# Design review: a minibinder against a MORN repeat protein

The target was a MORN repeat variant from Pirellulaceae, possibly one domain of a larger protein. Its site spread across strands and adjoining loops rich in aromatic residues and methionines, with charged residues among them.

Target sequence: MKYRLKTLIEIVTLSALLFAAYKYWDALPGTYHKNEHGFPQGTGQAEYHYDNGALMMREWYFRGLVYRTTWFMPDGREIATETYDKRNGGVGYYLRQDGTIRSKYTYEYMPDLNVYGNAEFPLYYDKSGTPVPDAKEPID

Starting 65-residue minibinder: KIIRIRFFLDDAEEARALLLYVRRKLDRPVSFSADRFPEGSDPPYRLFDEARKPPIVFIDVRVPD

Folding the sequences together gives this model.
């Protein structure tokens, strides 16, 4: 009886693990890729480069959905960071050369495509760090 | 309101295929732009005018308020 029970427990455990692997394989690090329509899938990082090879942007994905990005100038300086959350949406802050906040973007999860999108117009900031909701152009 | 979705693609033919797929999926008005960013754009977007690889494609989706 002990060996029969132990064997049954092992079979159930293996079956559950195989089911989880089948269902959640895209949560494993290193599975990031694009499908045939250009949509991100899987988990991992994507990097994009300027023509001269310098890093332009890095994205972090979990199960096909971006949760963080970082943008760089050609000289390597970080100029923007975006963070995303299905529940609360996302926010991106873009900086001026002097490090002050230039623009804030707000992102919204679109469940039909499983992607984020941003409002057409950002919120601009003045150089003192104060948002200017009526501004239609950046304040440089 | 308009929501803008960005994608990194290899060429214009893939952008067209993506747009058609998005239209079928979202039963709503959509458009795309791979064009240059305006003069006042934030710095990373402005540099895309220099023909990036891969190109960035924007799809604008009209969403009810």
């Amino acid at each position: 009886m002990k060996y029969r029970l132990k064997t049954l427990i092992e079979i159930v455990t293996l079956s559950a693990l195989l089911f989880a692997a089948y269902k959640y394989w895209d949560a494993l690090p290193g599975t990031y890729h694009k499908n045939e329509h250009g949509f991100p899938q899987g988990t991992g990082q994507a990097e994009y480069h300027y023509d001269n090879g310098a890093l332009m942007m890095r994205e972090w994905y979990f199960r096909g959905l971006v949760y963080r990005t970082t943008w760089f100038m050609p000289d390597g300086r970080e100029i923007a960071t975006e963070t995303y959350d299905k529940r609360n949406g996302g926010v991106g802050y873009y900086l001026r050369q002097d490090g002050t906040i230039r623009s804030k973007y707000t992102y919204e999860y679109m469940p039909d495509l499983n992607v984020y999108g941003n409002a057409e117009f950002p919120l601009y900031y003045d150089k003192s760090g104060t948002p200017v909701p009526d501004a239609k152009e950046p304040i440089d | 309101k308009i929501i803008r979705i960005r994608f990194f693609l290899d060429d214009a033919e893939e952008a067209r295929a993506l747009l058609l797929y998005v239209r079928r999926k979202l039963d709503r008005p959509v458009s795309f732009s791979a064009d240059r960013f305006p003069e006042g754009s934030d710095p990373p977007y402005r540099l895309f005018d220099e023909a990036r690889k891969p190109p960035i494609v924007f799809i604008d989706v009209r969403v009810p308020d």

The binder's first strand hydrogen-bonded to the backbone of target Asn118, and its first helix covered target Phe39 and Leu113. Its second helix and the preceding loop lay against target Trp71, Tyr94 and Tyr105. All structures and binding outcomes here were computed, and none was tested experimentally. Each step mutated the best design so far, initially the starting binder.

1. The variant with phenylalanine 8 to valine, valine 22 to phenylalanine, leucine 26 to isoleucine and phenylalanine 48 to leucine was predicted to be a weaker binder than the start. Val8 kept target Tyr48 and Met57 but lost Trp71, and Ile26 lost target Asp112. Phe22 added target Phe39, and Leu48 added target Tyr50. Removing aromatic rings beside target Trp71 may have outweighed these gains, but no mutation was isolated.

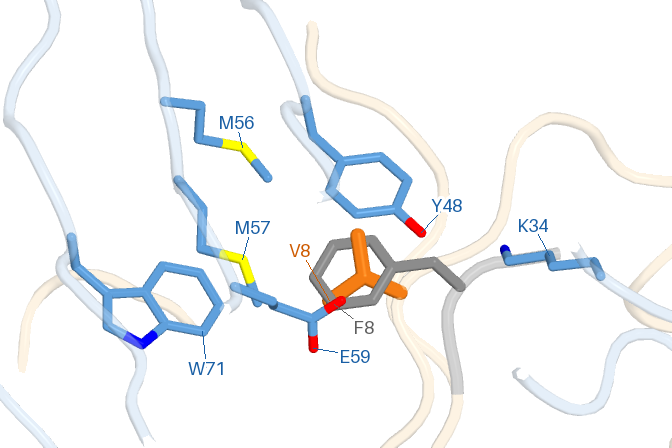
Phenylalanine 8 to valine, with the old side chain gray, the new one orange, and target residues including Tyr48, Met57 and Trp71 blue. Only one of the repeated predictions is pictured each time, with dashes for its possible hydrogen bonds; the discussion ignores those that don't recur across predictions.

2. Proline 44 to leucine was evaluated for its effect on binding, and the prediction was strongly favorable. In the second helix, Pro44 had touched target Trp71, Ile79 and Tyr94, while Leu44 kept the last two. Nearby, the backbones of binder Gly40 and Asp42 gained hydrogen bonds to target Tyr105, and binder Pro43 met target Arg102. Replacing the rigid proline may have let the loop settle while preserving hydrophobic packing. This became the best design so far.

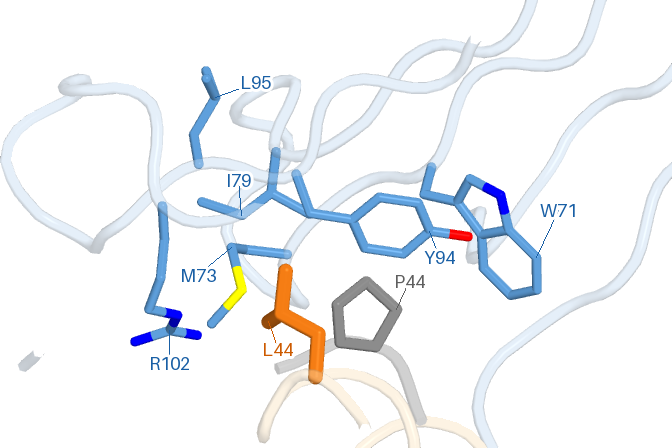
Proline 44 to leucine, near target Trp71, Ile79, Tyr94 and Arg102.

3. With serine 41 to tyrosine, predicted affinity worsened. Both side chains at this loop position only grazed target Tyr105, Tyr124 and Pro138. Binder Gly40 lost its bond to target Tyr105, and binder Asp42 lost its packing against target Tyr94, suggesting that the ring disturbed the loop for little return.

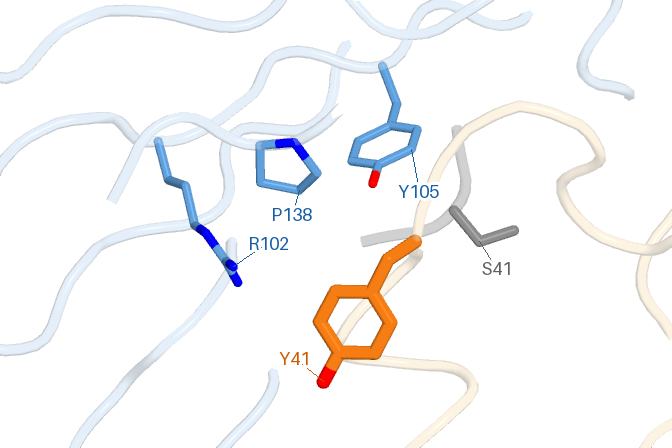
Serine 41 to tyrosine, near target Arg102, Tyr105 and Pro138.

4. Serine 31 to threonine was expected to lower affinity. Neither residue, on the second strand, made lasting contact with the target. Elsewhere, the binder's first strand gained contacts with target Glu120, while its Asp10 lost a salt bridge to target Lys34 and its Leu44 lost target Tyr94. The effect was presumably indirect.

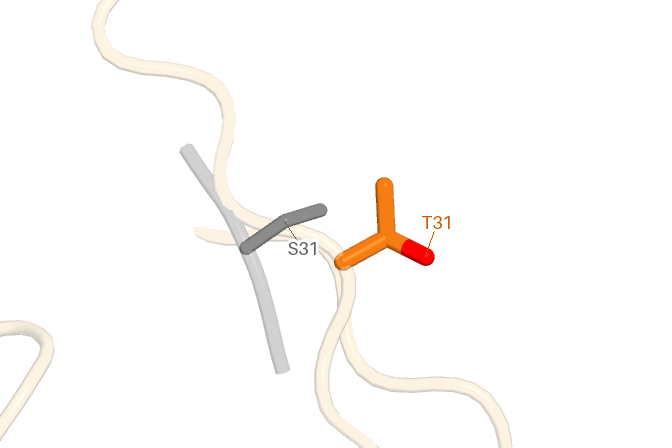
Serine 31 to threonine, with the old binder overlaid on the new pose and no target residue close enough to draw.

5. The leucine 47 to isoleucine variant underperformed the best design so far in modelled binding. Both residues rested against target Met73, but binder Leu44 lost target Tyr94 and binder Tyr45 lost target Tyr105. Isoleucine branches close to the backbone and suits helices less well, which may have shifted the second helix.

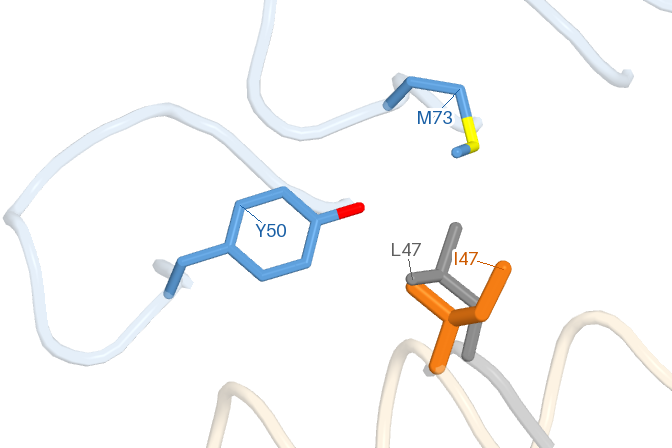
Leucine 47 to isoleucine, near target Tyr50 and Met73.

6. Versus the best design so far, the isoleucine 3 to valine variant was probably the weaker binder in the prediction. On the first strand, Ile3 had reached target Glu108, Met110 and Gly117. Valine, one carbon shorter, missed target Glu108, which could account for a loss.

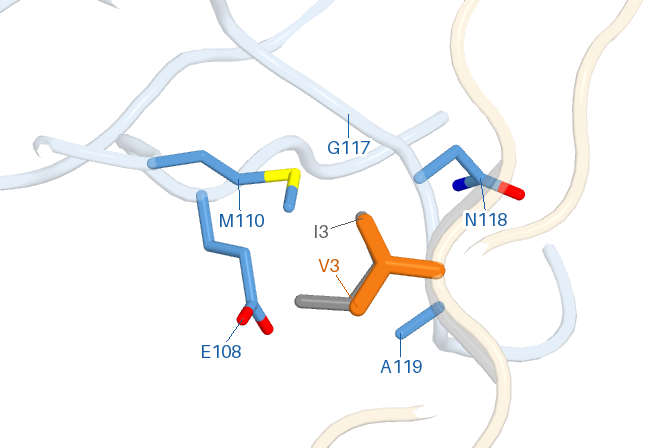
Isoleucine 3 to valine, near target Glu108, Met110 and Gly117.

7. Arginine 28 to tryptophan, glutamate 39 to phenylalanine, glycine 40 to methionine and leucine 44 to valine were evaluated together, and the binding prediction was strongly unfavorable. Trp28 gave up a salt bridge to target Asp112, and Met40 lost glycine's backbone bonds to target Tyr105 and Tyr124. Phe39 gained target Tyr105, Asn118 and Phe121, while Val44 exchanged target Ile79 for Trp71. The new packing apparently could not replace the loops' polar contacts.

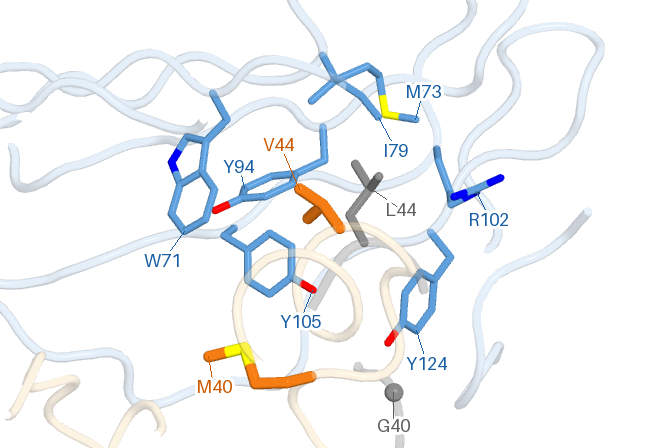
Leucine 44 to valine and glycine 40 to methionine, near target Trp71, Ile79, Tyr94 and Tyr105.

8. With isoleucine 56 to valine, computed affinity worsened. Ile56, in a loop, had brushed target Trp71, whereas valine made no lasting contact. Binder Phe48 also lost target Ile79, and binder Arg52 lost target Met56, so the larger side chain may have supported neighboring interface residues.

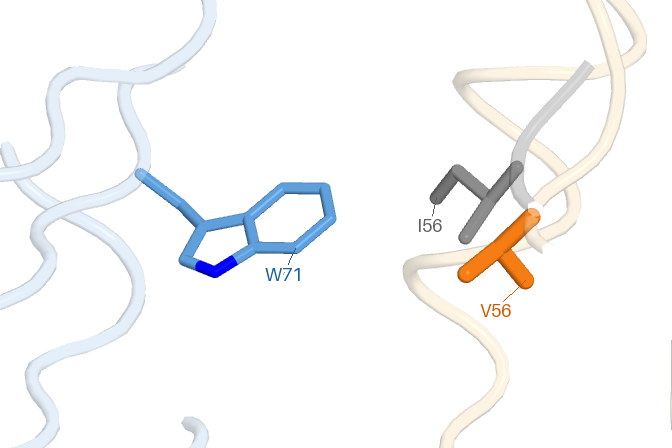
Isoleucine 56 to valine, near target Trp71.

9. Phenylalanine 8 to valine, alanine 17 to arginine, leucine 18 to arginine and valine 61 to isoleucine were together expected to raise affinity. In the first helix, Ala17 had made no lasting contact, but Arg17 lay against target His37 and hydrogen-bonded to the backbone of target Glu36. Arg18 kept leucine's contact with target Phe39 and bonded to the backbones of target His37 and Gly38, despite the like charge of target Lys34 nearby. Val8 lost target Lys34 and Trp71, and Ile61 only grazed target Met110, where valine had packed. Arginine's reach and hydrogen-bond donors suit exposed backbone carbonyls, a plausible explanation, although no mutation was tested alone. All four were carried forward with Leu44 as the best design so far.

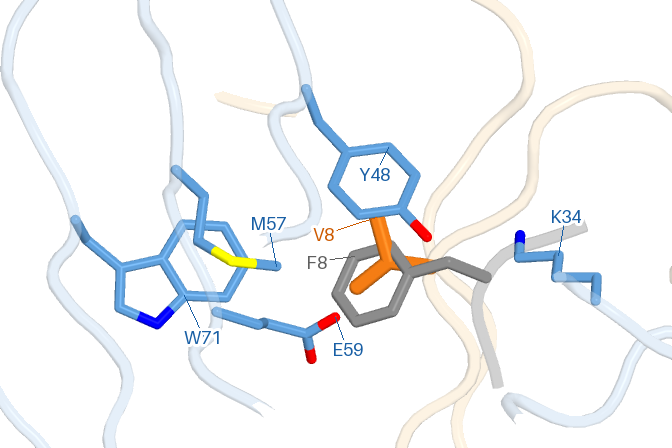
Phenylalanine 8 to valine, near target Lys34, Tyr48, Met57 and Trp71.

10. The variant with arginine 4 to serine, valine 8 to leucine, glutamate 39 to arginine and leucine 47 to phenylalanine fell far below the best design so far in predicted binding. Ser4 kept the backbone bond to target Asn118 but lost arginine's packing there and its contacts with target Glu120. Arg39 lost target Phe121, Leu8 kept valine's partners, and Phe47 moved from target Tyr50 to Met73 and Pro74. Binder Gly40 also lost its bond to target Tyr105, so both strand and loop may have loosened.

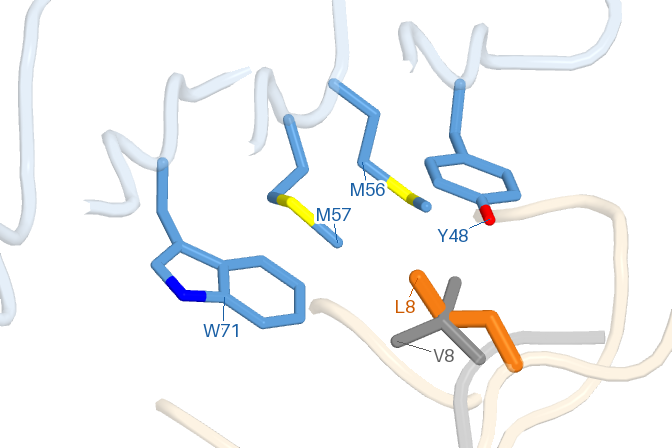
Valine 8 to leucine, near target Tyr48, Met56, Met57 and Trp71.

11. Versus the best design so far, the variant with valine 8 to asparagine, leucine 9 to valine, leucine 26 to glutamine and alanine 51 to glutamate was predicted to be much the weaker binder. Asn8 added hydrogen bonds to target Tyr48 and Glu59, Gln26 largely withdrew from target Leu113, and contacts at binder positions 9 and 51 were unchanged. Polar amides must shed water to sit on hydrophobic surfaces, a cost the new bonds may not have repaid.

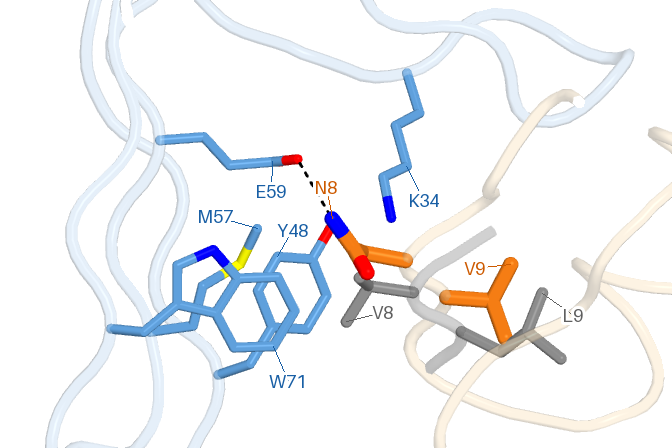
Valine 8 to asparagine and leucine 9 to valine, near target Lys34, Tyr48, Met57 and Glu59.

12. Arginine 4 to tyrosine, phenylalanine 7 to asparagine, valine 22 to alanine and isoleucine 61 to valine were evaluated together, and the computed effect on binding was strongly unfavorable. Binder Arg4 had engaged target Asn118 and Glu120, Phe7 had touched target Phe39, and Val22 target Leu113, while Ile61 was peripheral. The variant could not be placed reliably on the target, so lost hydrophobic packing remained only a possible cause.

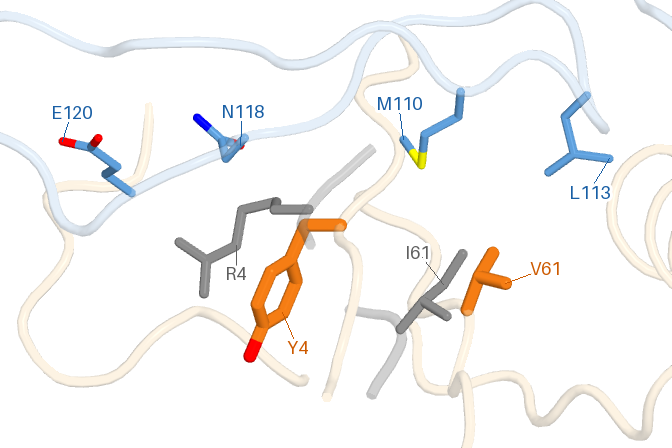
Arginine 4 to tyrosine and isoleucine 61 to valine, near target Met110, Leu113, Asn118 and Glu120.

13. With lysine 25 to arginine, glutamate 39 to arginine, alanine 51 to serine and isoleucine 61 to valine, predicted affinity worsened sharply. Arg25 added a bond to the backbone of target Asp112, and Val61 regained packing with target Met110. However, Arg39 again lost target Phe121, and Ser51 lost alanine's contact with target Tyr50 and backbone bond to target Asp51. These losses may have dominated.

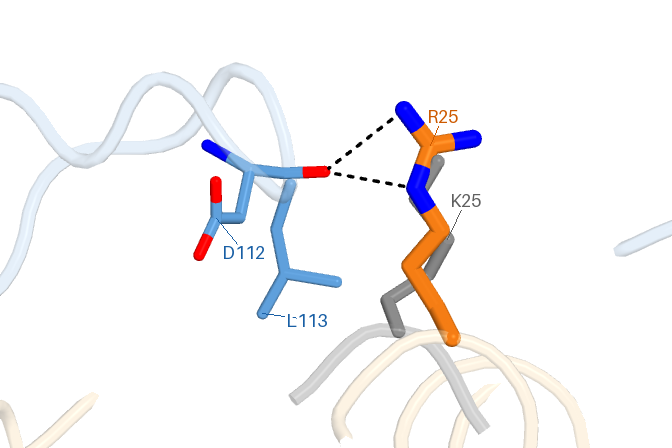
Lysine 25 to arginine, near target Asp112 and Leu113.

14. Arginine 18 to valine, serine 31 to threonine, tyrosine 45 to proline and alanine 51 to serine were expected to lower affinity greatly. Val18 retained only packing with target Gly38. Pro45 lost tyrosine's contacts with target Trp71 and Tyr94, including a hydrogen bond to the latter. Ser51 again disengaged, and Thr31 stayed off the interface. Proline may also have distorted the second helix.

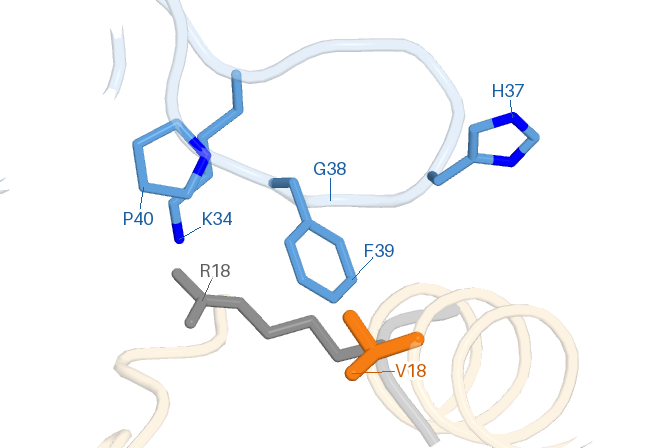
Arginine 18 to valine, near target Lys34, His37, Gly38 and Phe39.

15. The glycine 40 to aspartate variant greatly underperformed the best design so far in modelled binding. Glycine's backbone had bonded to target Tyr105, whereas aspartate held no stable contact. Methionine had lost the same bond in step 7, suggesting that this loop needed glycine's small size or backbone freedom.

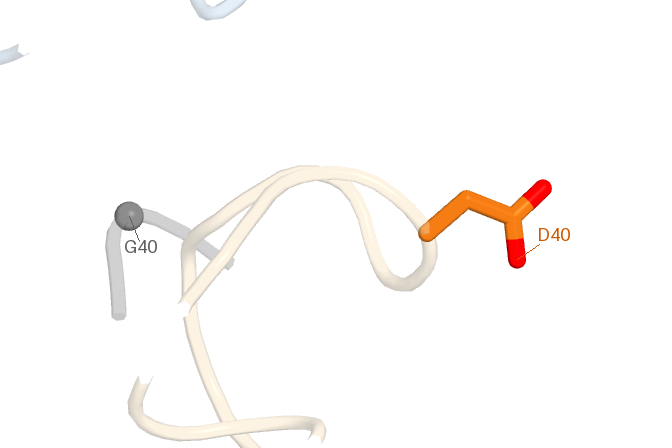
Glycine 40 to aspartate, with the old binder overlaid on the new pose and no target residue close enough to draw.

16. Versus the best design so far, the glutamate 39 to tryptophan variant was predicted to be the weaker binder. Both residues touched target Phe121, so the large ring found no new partner. Binder Ile3 lost target Glu108, and binder Arg4 lost some contacts with target Asn118 and Glu120. The local contacts did not explain the result.

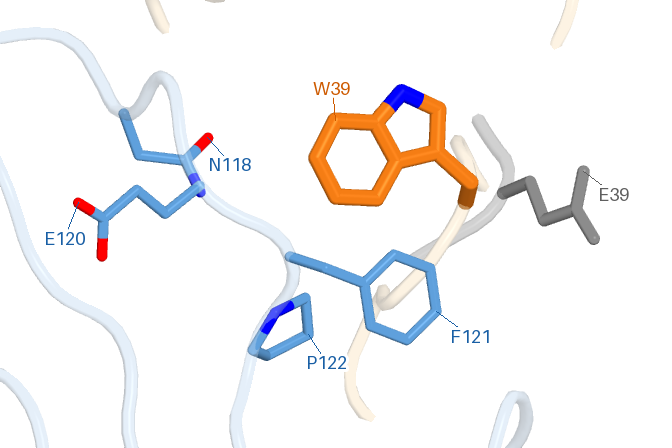
Glutamate 39 to tryptophan, near target Asn118, Glu120, Phe121 and Pro122.

17. Lysine 1 to alanine was evaluated for its effect on binding, and the prediction was strongly unfavorable. Lys1 had formed a salt bridge with target Glu108, which alanine cannot make. The variant's position on the target was uncertain, but the charge pair may have anchored the tip of the first strand.

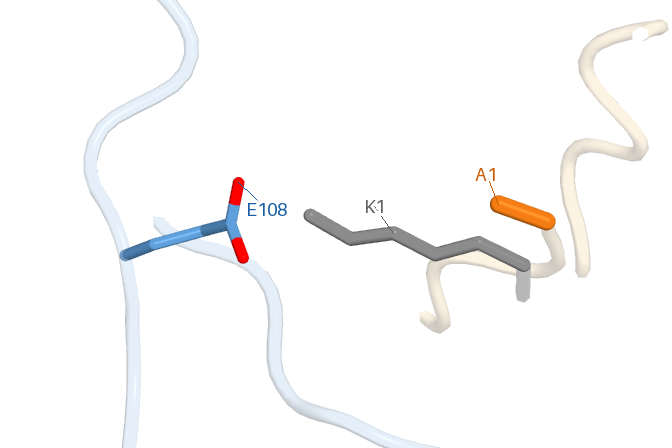
Lysine 1 to alanine, near target Glu108, with the variant overlaid on the earlier design's pose.

The best design overall came from step 9 and differed from the start by Val8, Arg17, Arg18, Leu44 and Ile61. It was predicted to bind far better than the starting binder, with a confidently modelled interface.

Final sequence: KIIRIRFVLDDAEEARRRLLYVRRKLDRPVSFSADRFPEGSDPLYRLFDEARKPPIVFIDIRVPD

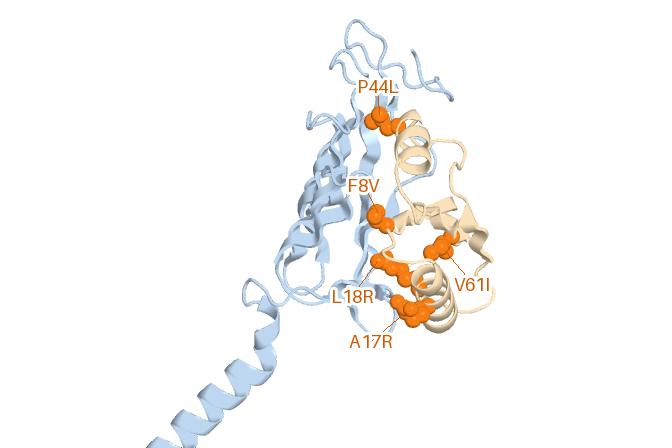
The final complex, with the target pale blue, the binder pale orange and side chains that differ from the start as orange spheres.

On the binder's first strand, the predictions favored a positive Lys1 opposite target Glu108 and probably the reach of isoleucine at position 3. In the loop and second helix, they favored Gly40 for its backbone bond to target Tyr105, and leucine over proline at position 44 beside target Ile79. Single mutations supported each of these preferences.

Grouped mutations gave less direct support to Arg4 along target Asn118, arginines at 17 and 18 against the target backbone from Glu36 to Gly38, aromatic Tyr45 on target Trp71 and Tyr94, and small Ala51 beside target Tyr50. The favored design also kept hydrophobic residues at 7, 8, 22, 26 and 48, and the never-mutated Asp42 paired with target Arg102.

The predictions disfavored bulky aromatics at binder positions 39 and 41, threonine at 31, isoleucine at 47 and a shorter side chain at 56. They also ran against combinations that put polar residues on hydrophobic patches or traded backbone hydrogen bonds for extra packing.